Side-chain substitutions in a nanobody against an Acidianus transferase

The site on this Acidianus transferase poses a problem of mixed chemistry. Its strands and loops display a tyrosine, an isoleucine and a proline among glutamates, lysines and asparagines. A binder has to cover the nonpolar groups while leaving their charged and polar neighbours with either water or a suitable partner.

Target sequence: MDGKIPLEGEVYLDGEKVDARLFLHVKGYNRARVTHVDIEGEKIKGLIKPRHSVYPLVNWKNNSVEIDIGEHKLKVIIPSLPLDFSSNLYVGGKGKGLFIGFHKEQLRVLEDVARKIGVEPISRSKK

The starting binder, a 113-residue nanobody: EVQLVESGGGVVQPGGSLRLSCVASRIDYKLPSIAWYRQTPGNQRDWLATILSSGTASYADSVKGRFTVSRDNAKNTVYLQMNSLRPEDTALYYCRDLLYDYWGQGTLVTVSS

Folding the sequences together gives this model.
Amino acid sequence: MDGKIPLEGEVYLDGEKVDARLFLHVKGYNRARVTHVDIEGEKIKGLIKPRHSVYPLVNWKNNSVEIDIGEHKLKVIIPSLPLDFSSNLYVGGKGKGLFIGFHKEQLRVLEDVARKIGVEPISRSKK
Amino acid sequence: EVQLVESGGGVVQPGGSLRLSCVASRIDYKLPSIAWYRQTPGNQRDWLATILSSGTASYADSVKGRFTVSRDNAKNTVYLQMNSLRPEDTALYYCRDLLYDYWGQGTLVTVSS
């Protein structure tokens, strides 16, 4: 089962603020594991076709990341996620928008940060 | 072109308070999300706090409870209220525009007896 934890943030497409909903995606039956950030919005929908993905050269510096998608530039600001990554990310098309996926080492950092915003992994002792 | 301008730095005794301000050089440029950093000589800039245009804020553990970031959108200004200052808070303080990654020149805060 998958869950979505709403995040507060701002999204800019080519310098213009757009309406968007941001979620921290939690995946795993019997335990919650942080996996990716979903970005949903009418102006975001279709920037990447479903089942397509890209590996942009990005720097997630503190609370923001800039992502080049074709000729578009997406800026995402999420104050609750102060990350410091200097490697490629997964960015893929999904339903009403897109998602930002993370490599294994980045996931460990993301999960530590998510606990400070109240997202706790489900203990192995839970049934 | 937009430049950020920090102000409000100075010399203060331990336990004292200062309020820093961050403004844009152009009156027609609405500040987006803003972050505060500080830097000591020979070190990288340390993130302190971030505030969205909506007013939602987040803090580094090192300053949580002592520093408060706020904004007055009518004045197009972002503030950093620093309380219970310690000698370790002595640094050059910067604001950063998170949309276009503009930086200011910094304002010096010195905490000493």
């Amino acid at each position: 089962m998958d869950g979505k934890i709403p995040l507060e943030g701002e999204v800019y497409l080519d310098g213009e603020k757009v309406d968007a909903r941001l979620f921290l995606h939690v995946k795993g039956y019997n335990r919650a594991r942080v996996t990716h950030v979903d970005i949903e919005g009418e102006k975001i929908k279709g920037l990447i076709k479903p089942r397509h993905s890209v590996y942009p050269l990005v720097n997630w510096k503190n609370n923001s990341v800039e992502i080049d998608i074709g000729e578009h530039k997406l800026k995402v600001i999420i104050p609750s996620l102060p990350l410091d990554f200097s490697s490629n990310l997964y960015v893929g098309g999904k339903g009403k928008g897109l998602f930002i996926g993370f490599h294994k080492e980045q996931l460990r950092v993301l999960e530590d940060v998510a606990r400070k915003i109240g997202v706790e992994p489900i203990s192995r002792s839970k049934k | 072109e937009v430049q950020l301008v920090e102000s409000g730095g100075g010399v203060v005794q331990p336990g004292g308070s200062l309020r820093l301000s961050c403004v844009a050089s152009r009156i027609d440029y609405k500040l987006p999300s803003i972050a505060w950093y500080r830097q000591t000589p020979g070190n990288q800039r340390d993130w302190l706090a971030t505030i969205l245009s909506s007013g939602t804020a987040s803090y580094a553990d090192s300053v949580k409870g002592r520093f408060t970031v706020s904004r007055d959108n009518a004045k197009n200004t972002v503030y950093l209220q620093m309380n219970s200052l310690r000698p370790e808070d002595t640094a050059l303080y910067y604001c950063r525009d998170l949309l276009y990654d503009y930086w200011g020149q910094g304002t010096l805060v010195t905490v000493s007896s």

Nothing was measured at the bench; all structures and changes in binding were computed. Residues are numbered sequentially along each chain, without an antibody scheme. Every substitution was made in the binder, on the best design so far, called the parent.

Step 1 was S33R+T50D+Y100D, one substitution in each CDR. In the parent, S33 hydrogen-bonded to target E10 and lay against I77, T50 bonded to and touched target N63, and Y100 grazed target G15. Predicted affinity fell sharply. The variant could not be placed reliably, and none of the three new charges could be singled out as the cause.

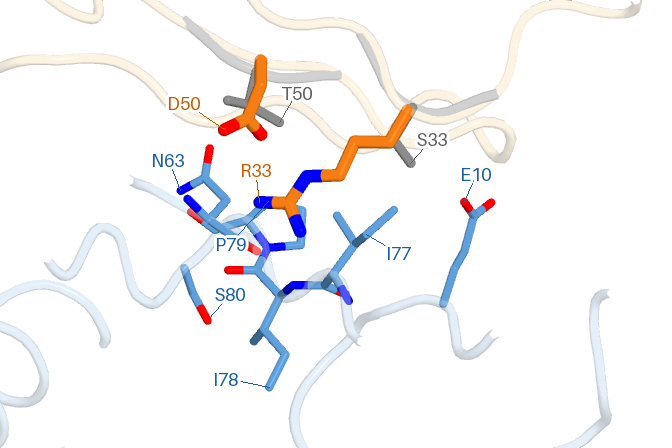
S33R and T50D laid onto the parent's pose near target E10, N63 and I77, with old side chains gray, new ones orange and target residues blue. Only one of the repeated predictions is pictured each time, with dashes for its possible hydrogen bonds; only those that persist from model to model count as bonds in the text.

Step 2 was S53R in CDR2, where the serine hydrogen-bonded to target E10 through both backbone and side chain. Predicted affinity fell. Although arginine can pair with glutamate, no dependable pose emerged; its length or the like charge of nearby target K17 may have interfered.

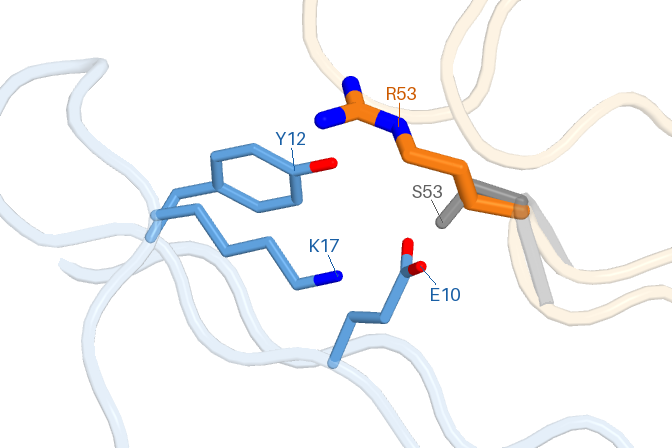
S53R overlaid on the parent's pose, with target E10, Y12 and K17.

In step 3, L98F changed a CDR3 leucine that rested on target I77 and made a backbone hydrogen bond to target K75. The result was a large fall in predicted affinity. The binding geometry became uncertain, possibly because a rigid ring could not sit on I77 while preserving that bond.

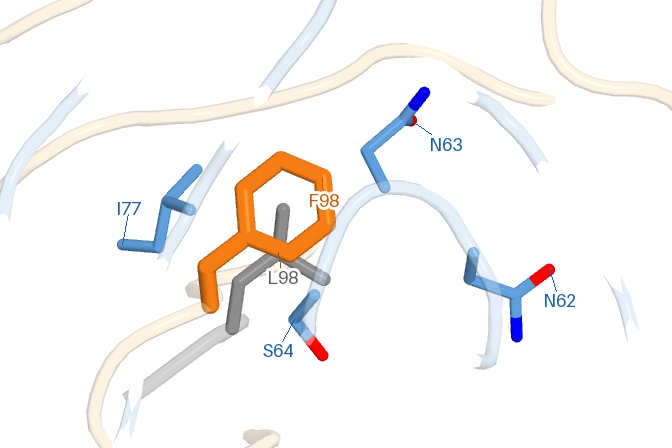
L98F with target N62, N63, S64 and I77.

Step 4, L99W, replaced the next leucine, which lay against target Y12 and also bonded to target K75 through its backbone. Predicted affinity dropped steeply. There was no trustworthy pose to inspect, but the indole was plausibly too bulky for the space beside Y12.

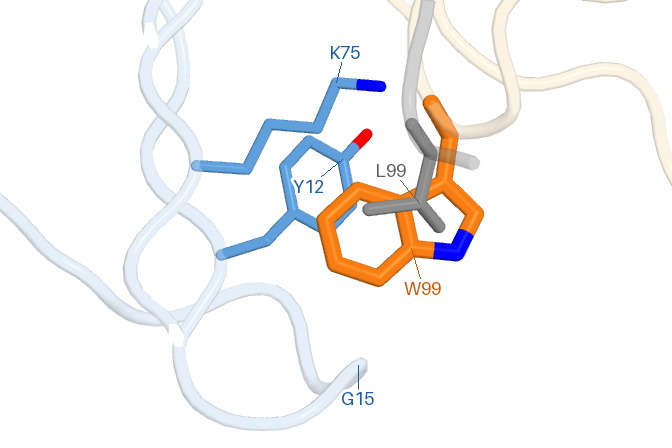
L99W with target Y12, G15 and K75.

Step 5 was L52F. This CDR2 leucine reached across target G9, E10, I77 and P79. Modelled affinity fell a long way, and the complex was left poorly defined. A side chain with neighbours on several sides probably had little room to grow.

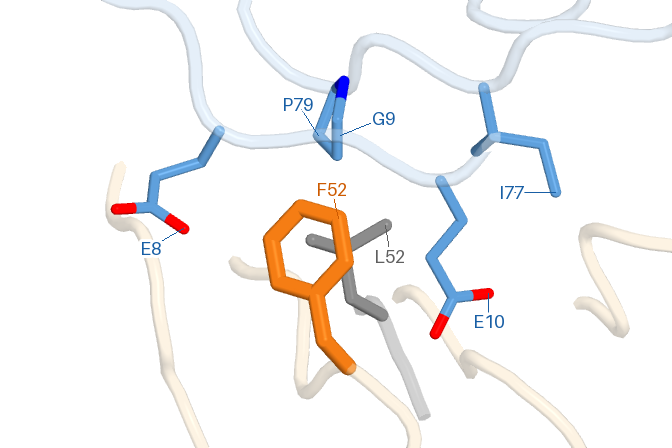
L52F among target G9, E10, I77 and P79.

Step 6, S33F, replaced the CDR1 serine that bonded to target E10 and touched I77. A large fall in predicted affinity followed, with no clear placement of the binder. Phenylalanine could suit isoleucine chemically, so crowding seemed the likelier explanation.

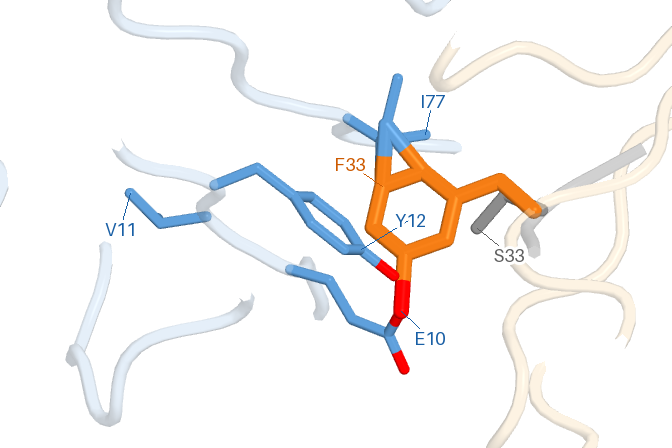
S33F with target E10, V11, Y12 and I77.

Step 7 was T56S in CDR2, where threonine both hydrogen-bonded to target E8 and leaned on it. Predicted affinity was essentially unchanged, and the starting design remained the parent. Serine kept the bond and lost the packing, suggesting that the methyl group contributed little.

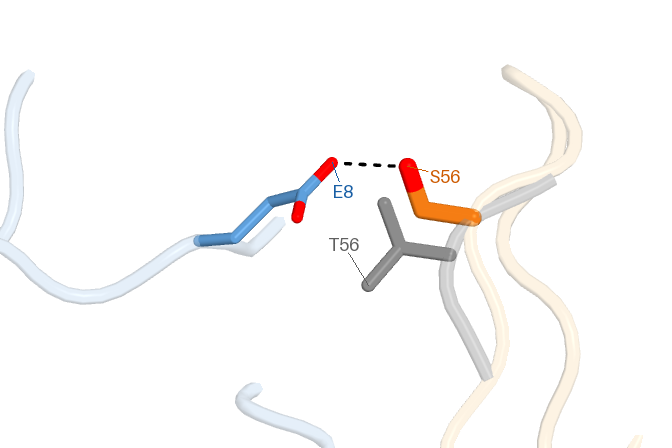
T56S beside target E8.

In step 8, L99E put a carboxylate in place of the leucine lying on target Y12. Predicted affinity fell heavily. No reliable pose supported a salt bridge with nearby target K75. A fairly long, charged side chain may have been costly to fit and desolvate against the tyrosine.

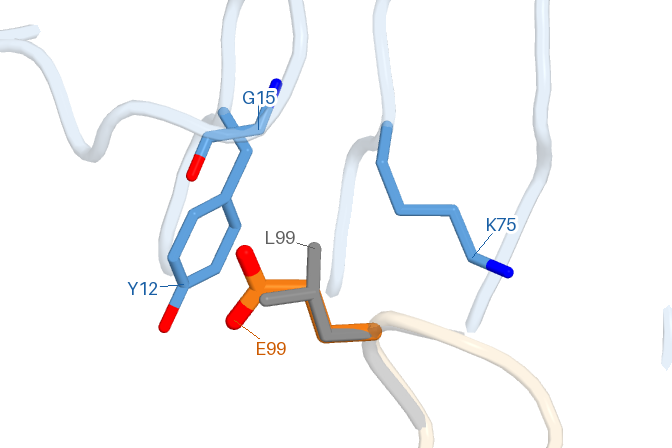
L99E overlaid on the parent's pose, with target Y12, G15 and K75.

Step 9 was S58D, at a CDR2 serine that touched target P79 and hydrogen-bonded to its backbone. Computed affinity fell, and the pose became doubtful. Ionized aspartate cannot donate a hydrogen bond, so it may have left a negative charge facing the proline's carbonyl oxygen.

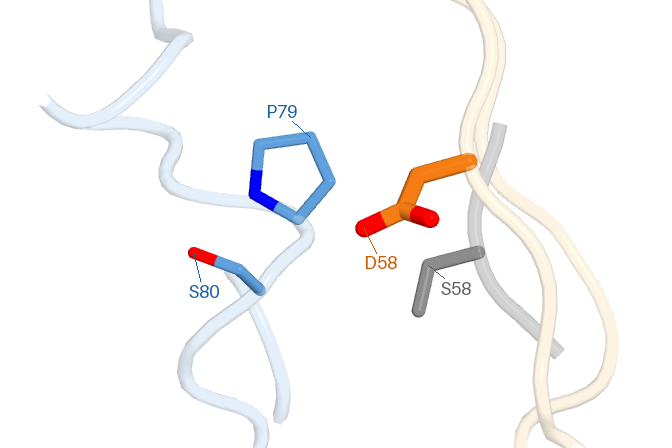
S58D with target P79 and S80.

Step 10, S33A, removed the hydroxyl from the serine that bonded to target E10 and contacted I77. Predicted affinity rose, and this variant became the parent. Alanine kept the I77 contact without the hydrogen bond, while binder S54 gained a backbone bond to target E10. Elsewhere, binder D61 lost its salt bridge to target K116, and binder D101 came near the like-charged target E66. A small nonpolar group probably suited I77, with E10 adequately served by CDR2.

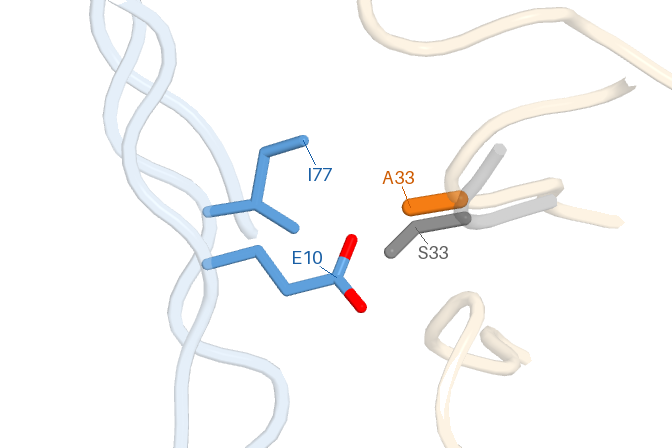
S33A with target E10 and I77.

Step 11 repeated L52F on the new parent, whose leucine still spanned target G9, E10, I77 and P79. Again predicted affinity fell sharply, without a credible pose. The smaller residue at binder position 33 had apparently not made room for a ring.

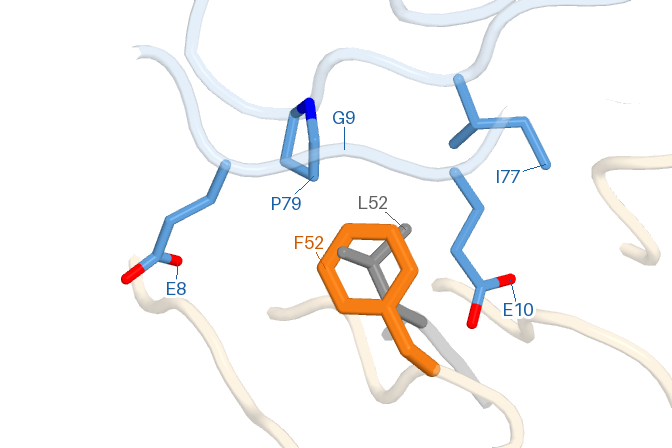
L52F with target E8, G9, E10, I77 and P79.

Step 12 was P32F, at a CDR1 proline that only brushed target Y12. The fall in predicted affinity was large. With the placement uncertain, contacts offered no explanation; added bulk and loss of proline's restraint on the loop were both possible.

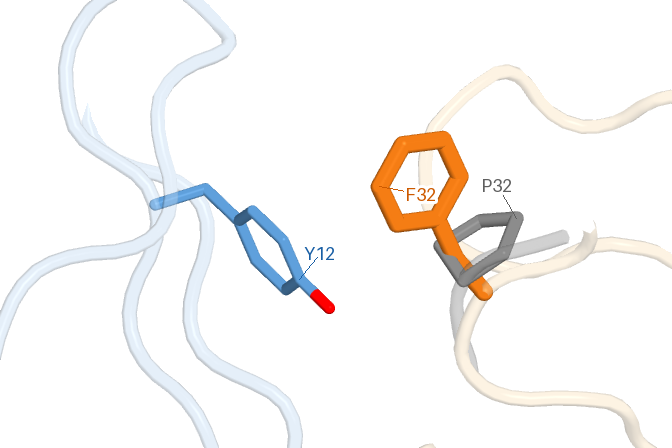
P32F beside target Y12.

Step 13 combined P32R+A33S+T56R. The parent's P32 grazed target Y12, its A33 sat on target I77, and its T56 lay against target E8. Predicted affinity fell steeply. Binder R32 only skimmed target Y12 and G15, S33 recovered its bond to target E10, and R56 formed a salt bridge with target E8. Binder R96 and L98 gained hydrogen bonds to target K61 and S64, respectively, while binder Y37 lost one to target N62. Undoing S33A probably contributed, but the three effects could not be separated.

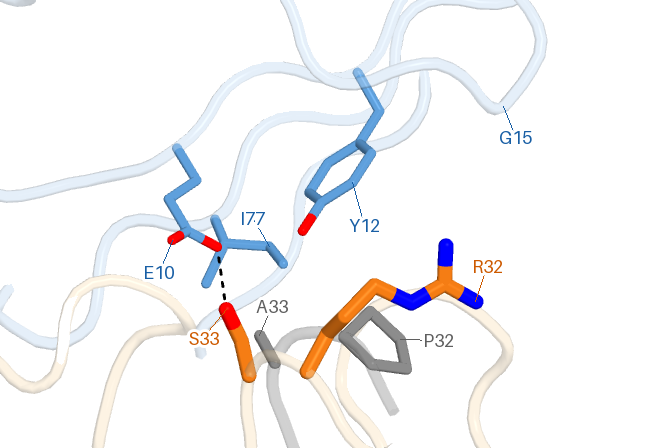
A33S and P32R with target E10, Y12, G15 and I77.

Step 14 was S53D. In this parent, the serine hydrogen-bonded to target E10 and K17, alongside its backbone bond to E10. Modelled affinity dropped by a wide margin. Aspartate kept the backbone bond and made a salt bridge with K17, but brought its charge close to E10. Repulsion between the carboxylates likely outweighed the new ion pair.

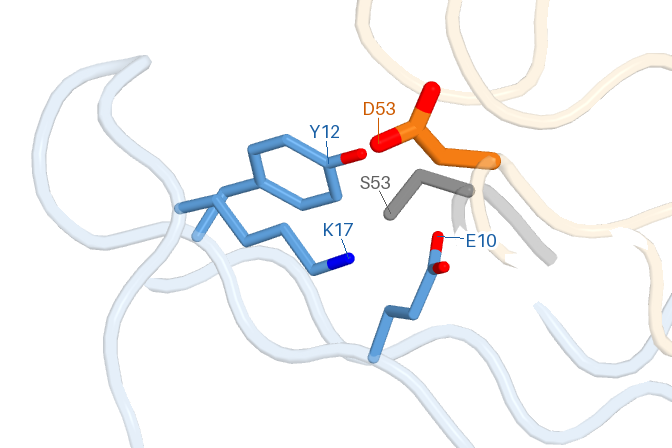
S53D with target E10, Y12 and K17.

In step 15, L52V shortened the leucine covering target G9, E10, I77 and P79. Predicted affinity went down. Valine reached only E10 and P79, and binder S54 lost its backbone bond to E10. Taken with the phenylalanine results, this suggested that leucine had the reach to fill the space without crowding it.

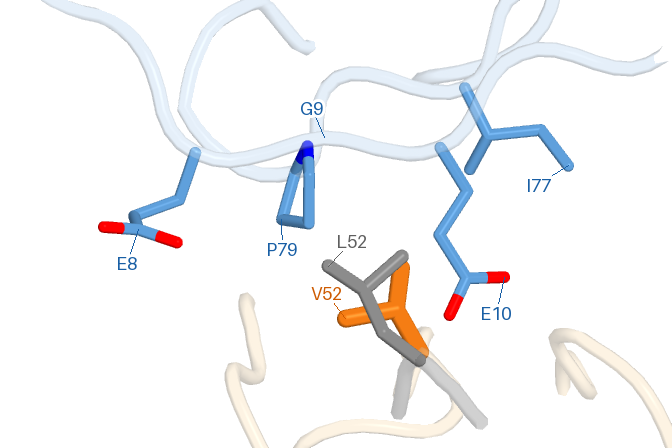
L52V among target G9, E10, I77 and P79.

Step 16, L99A, trimmed the leucine that now contacted target Y12, G15 and K75. Predicted affinity rose sharply, and the substitution joined S33A in the parent. Alanine still touched Y12 and G15. Binder A33 gained a backbone bond to target Y12, and binder S58 a bond to target N63. Against this, binder R96 approached the like-charged target K75, and some contacts with target N62, N63 and P79 were lost. The small side chain may have let the loops settle around Y12, consistent with the poor showing of tryptophan and glutamate.

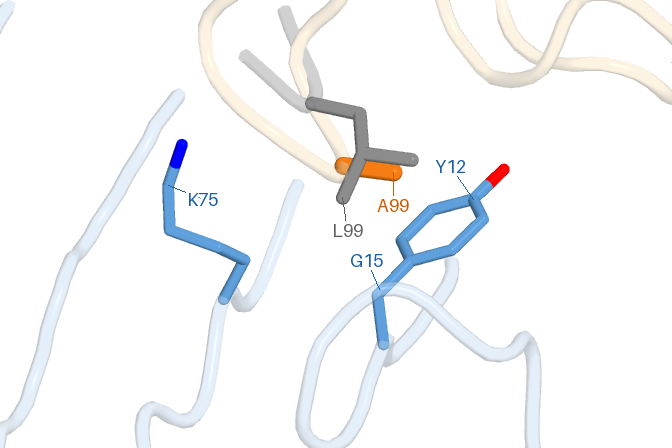
L99A with target Y12, G15 and K75.

Step 17 was S53H+T56R+S58A, all in CDR2. In the parent, S53 hydrogen-bonded to target E10 and K17, T56 to target E8, and S58 to target N63 and the backbone of P79. Predicted affinity rose, and all three were kept. H53 retained only the backbone bond to E10, R56 made a salt bridge with E8 while lying along E8 and P79, and A58 simply touched P79. The ion pair and packing may have repaid the lost hydrogen bonds, but no substitution was isolated, and T56R had also been part of the fall in step 13.

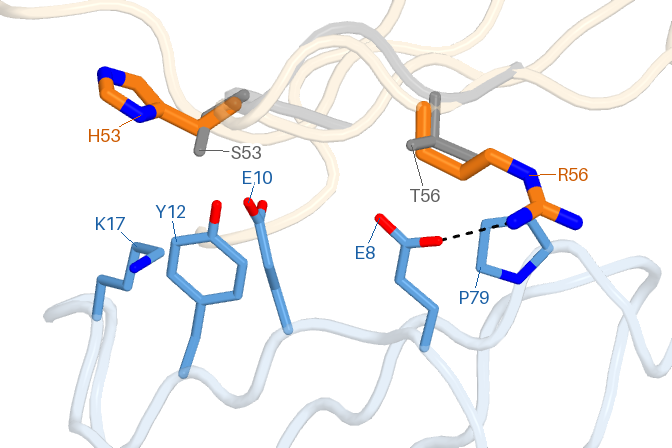
T56R and S53H with target E8, E10, K17 and P79.

The best design was therefore S33A+S53H+T56R+S58A+L99A, with a confidently modelled interface and a predicted affinity far above that of the start.

Final sequence: EVQLVESGGGVVQPGGSLRLSCVASRIDYKLPAIAWYRQTPGNQRDWLATILHSGRAAYADSVKGRFTVSRDNAKNTVYLQMNSLRPEDTALYYCRDLAYDYWGQGTLVTVSS

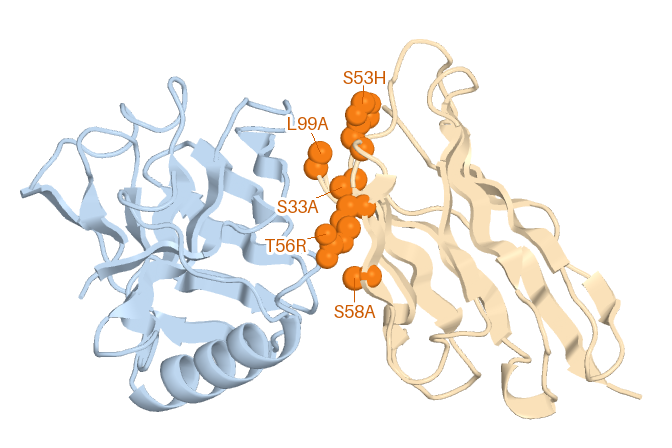
The final complex, with the target pale blue, the binder pale orange and side chains that differ from the start as orange spheres.

Against this target, the predictions favored a close fit of modestly sized nonpolar side chains. Binder L52 covered the patch around target I77 and P79, binder L98 also met I77, and alanines at binder positions 33 and 99 joined P32 against target Y12. These two alanines were the only gains shown by single substitutions. Backbone hydrogen bonds tied binder 33 to target Y12, binder 53 and 54 to target E10, and binder 98 to target K75. Binder W47 and T50 met target N63, and binder D101 paired with K75, though none was varied alone. Histidine at binder 53, arginine at 56 facing target E8, and alanine at 58 were favored as a set.

In the binder, the predictions argued against aromatic bulk at 32, 33, 52, 98 and 99, shortening 52 to valine, arginine at 53, and acidic side chains at 53, 58 and 99. Fit appeared to matter more than additional side-chain hydrogen bonds, several of which were given up as predicted affinity rose.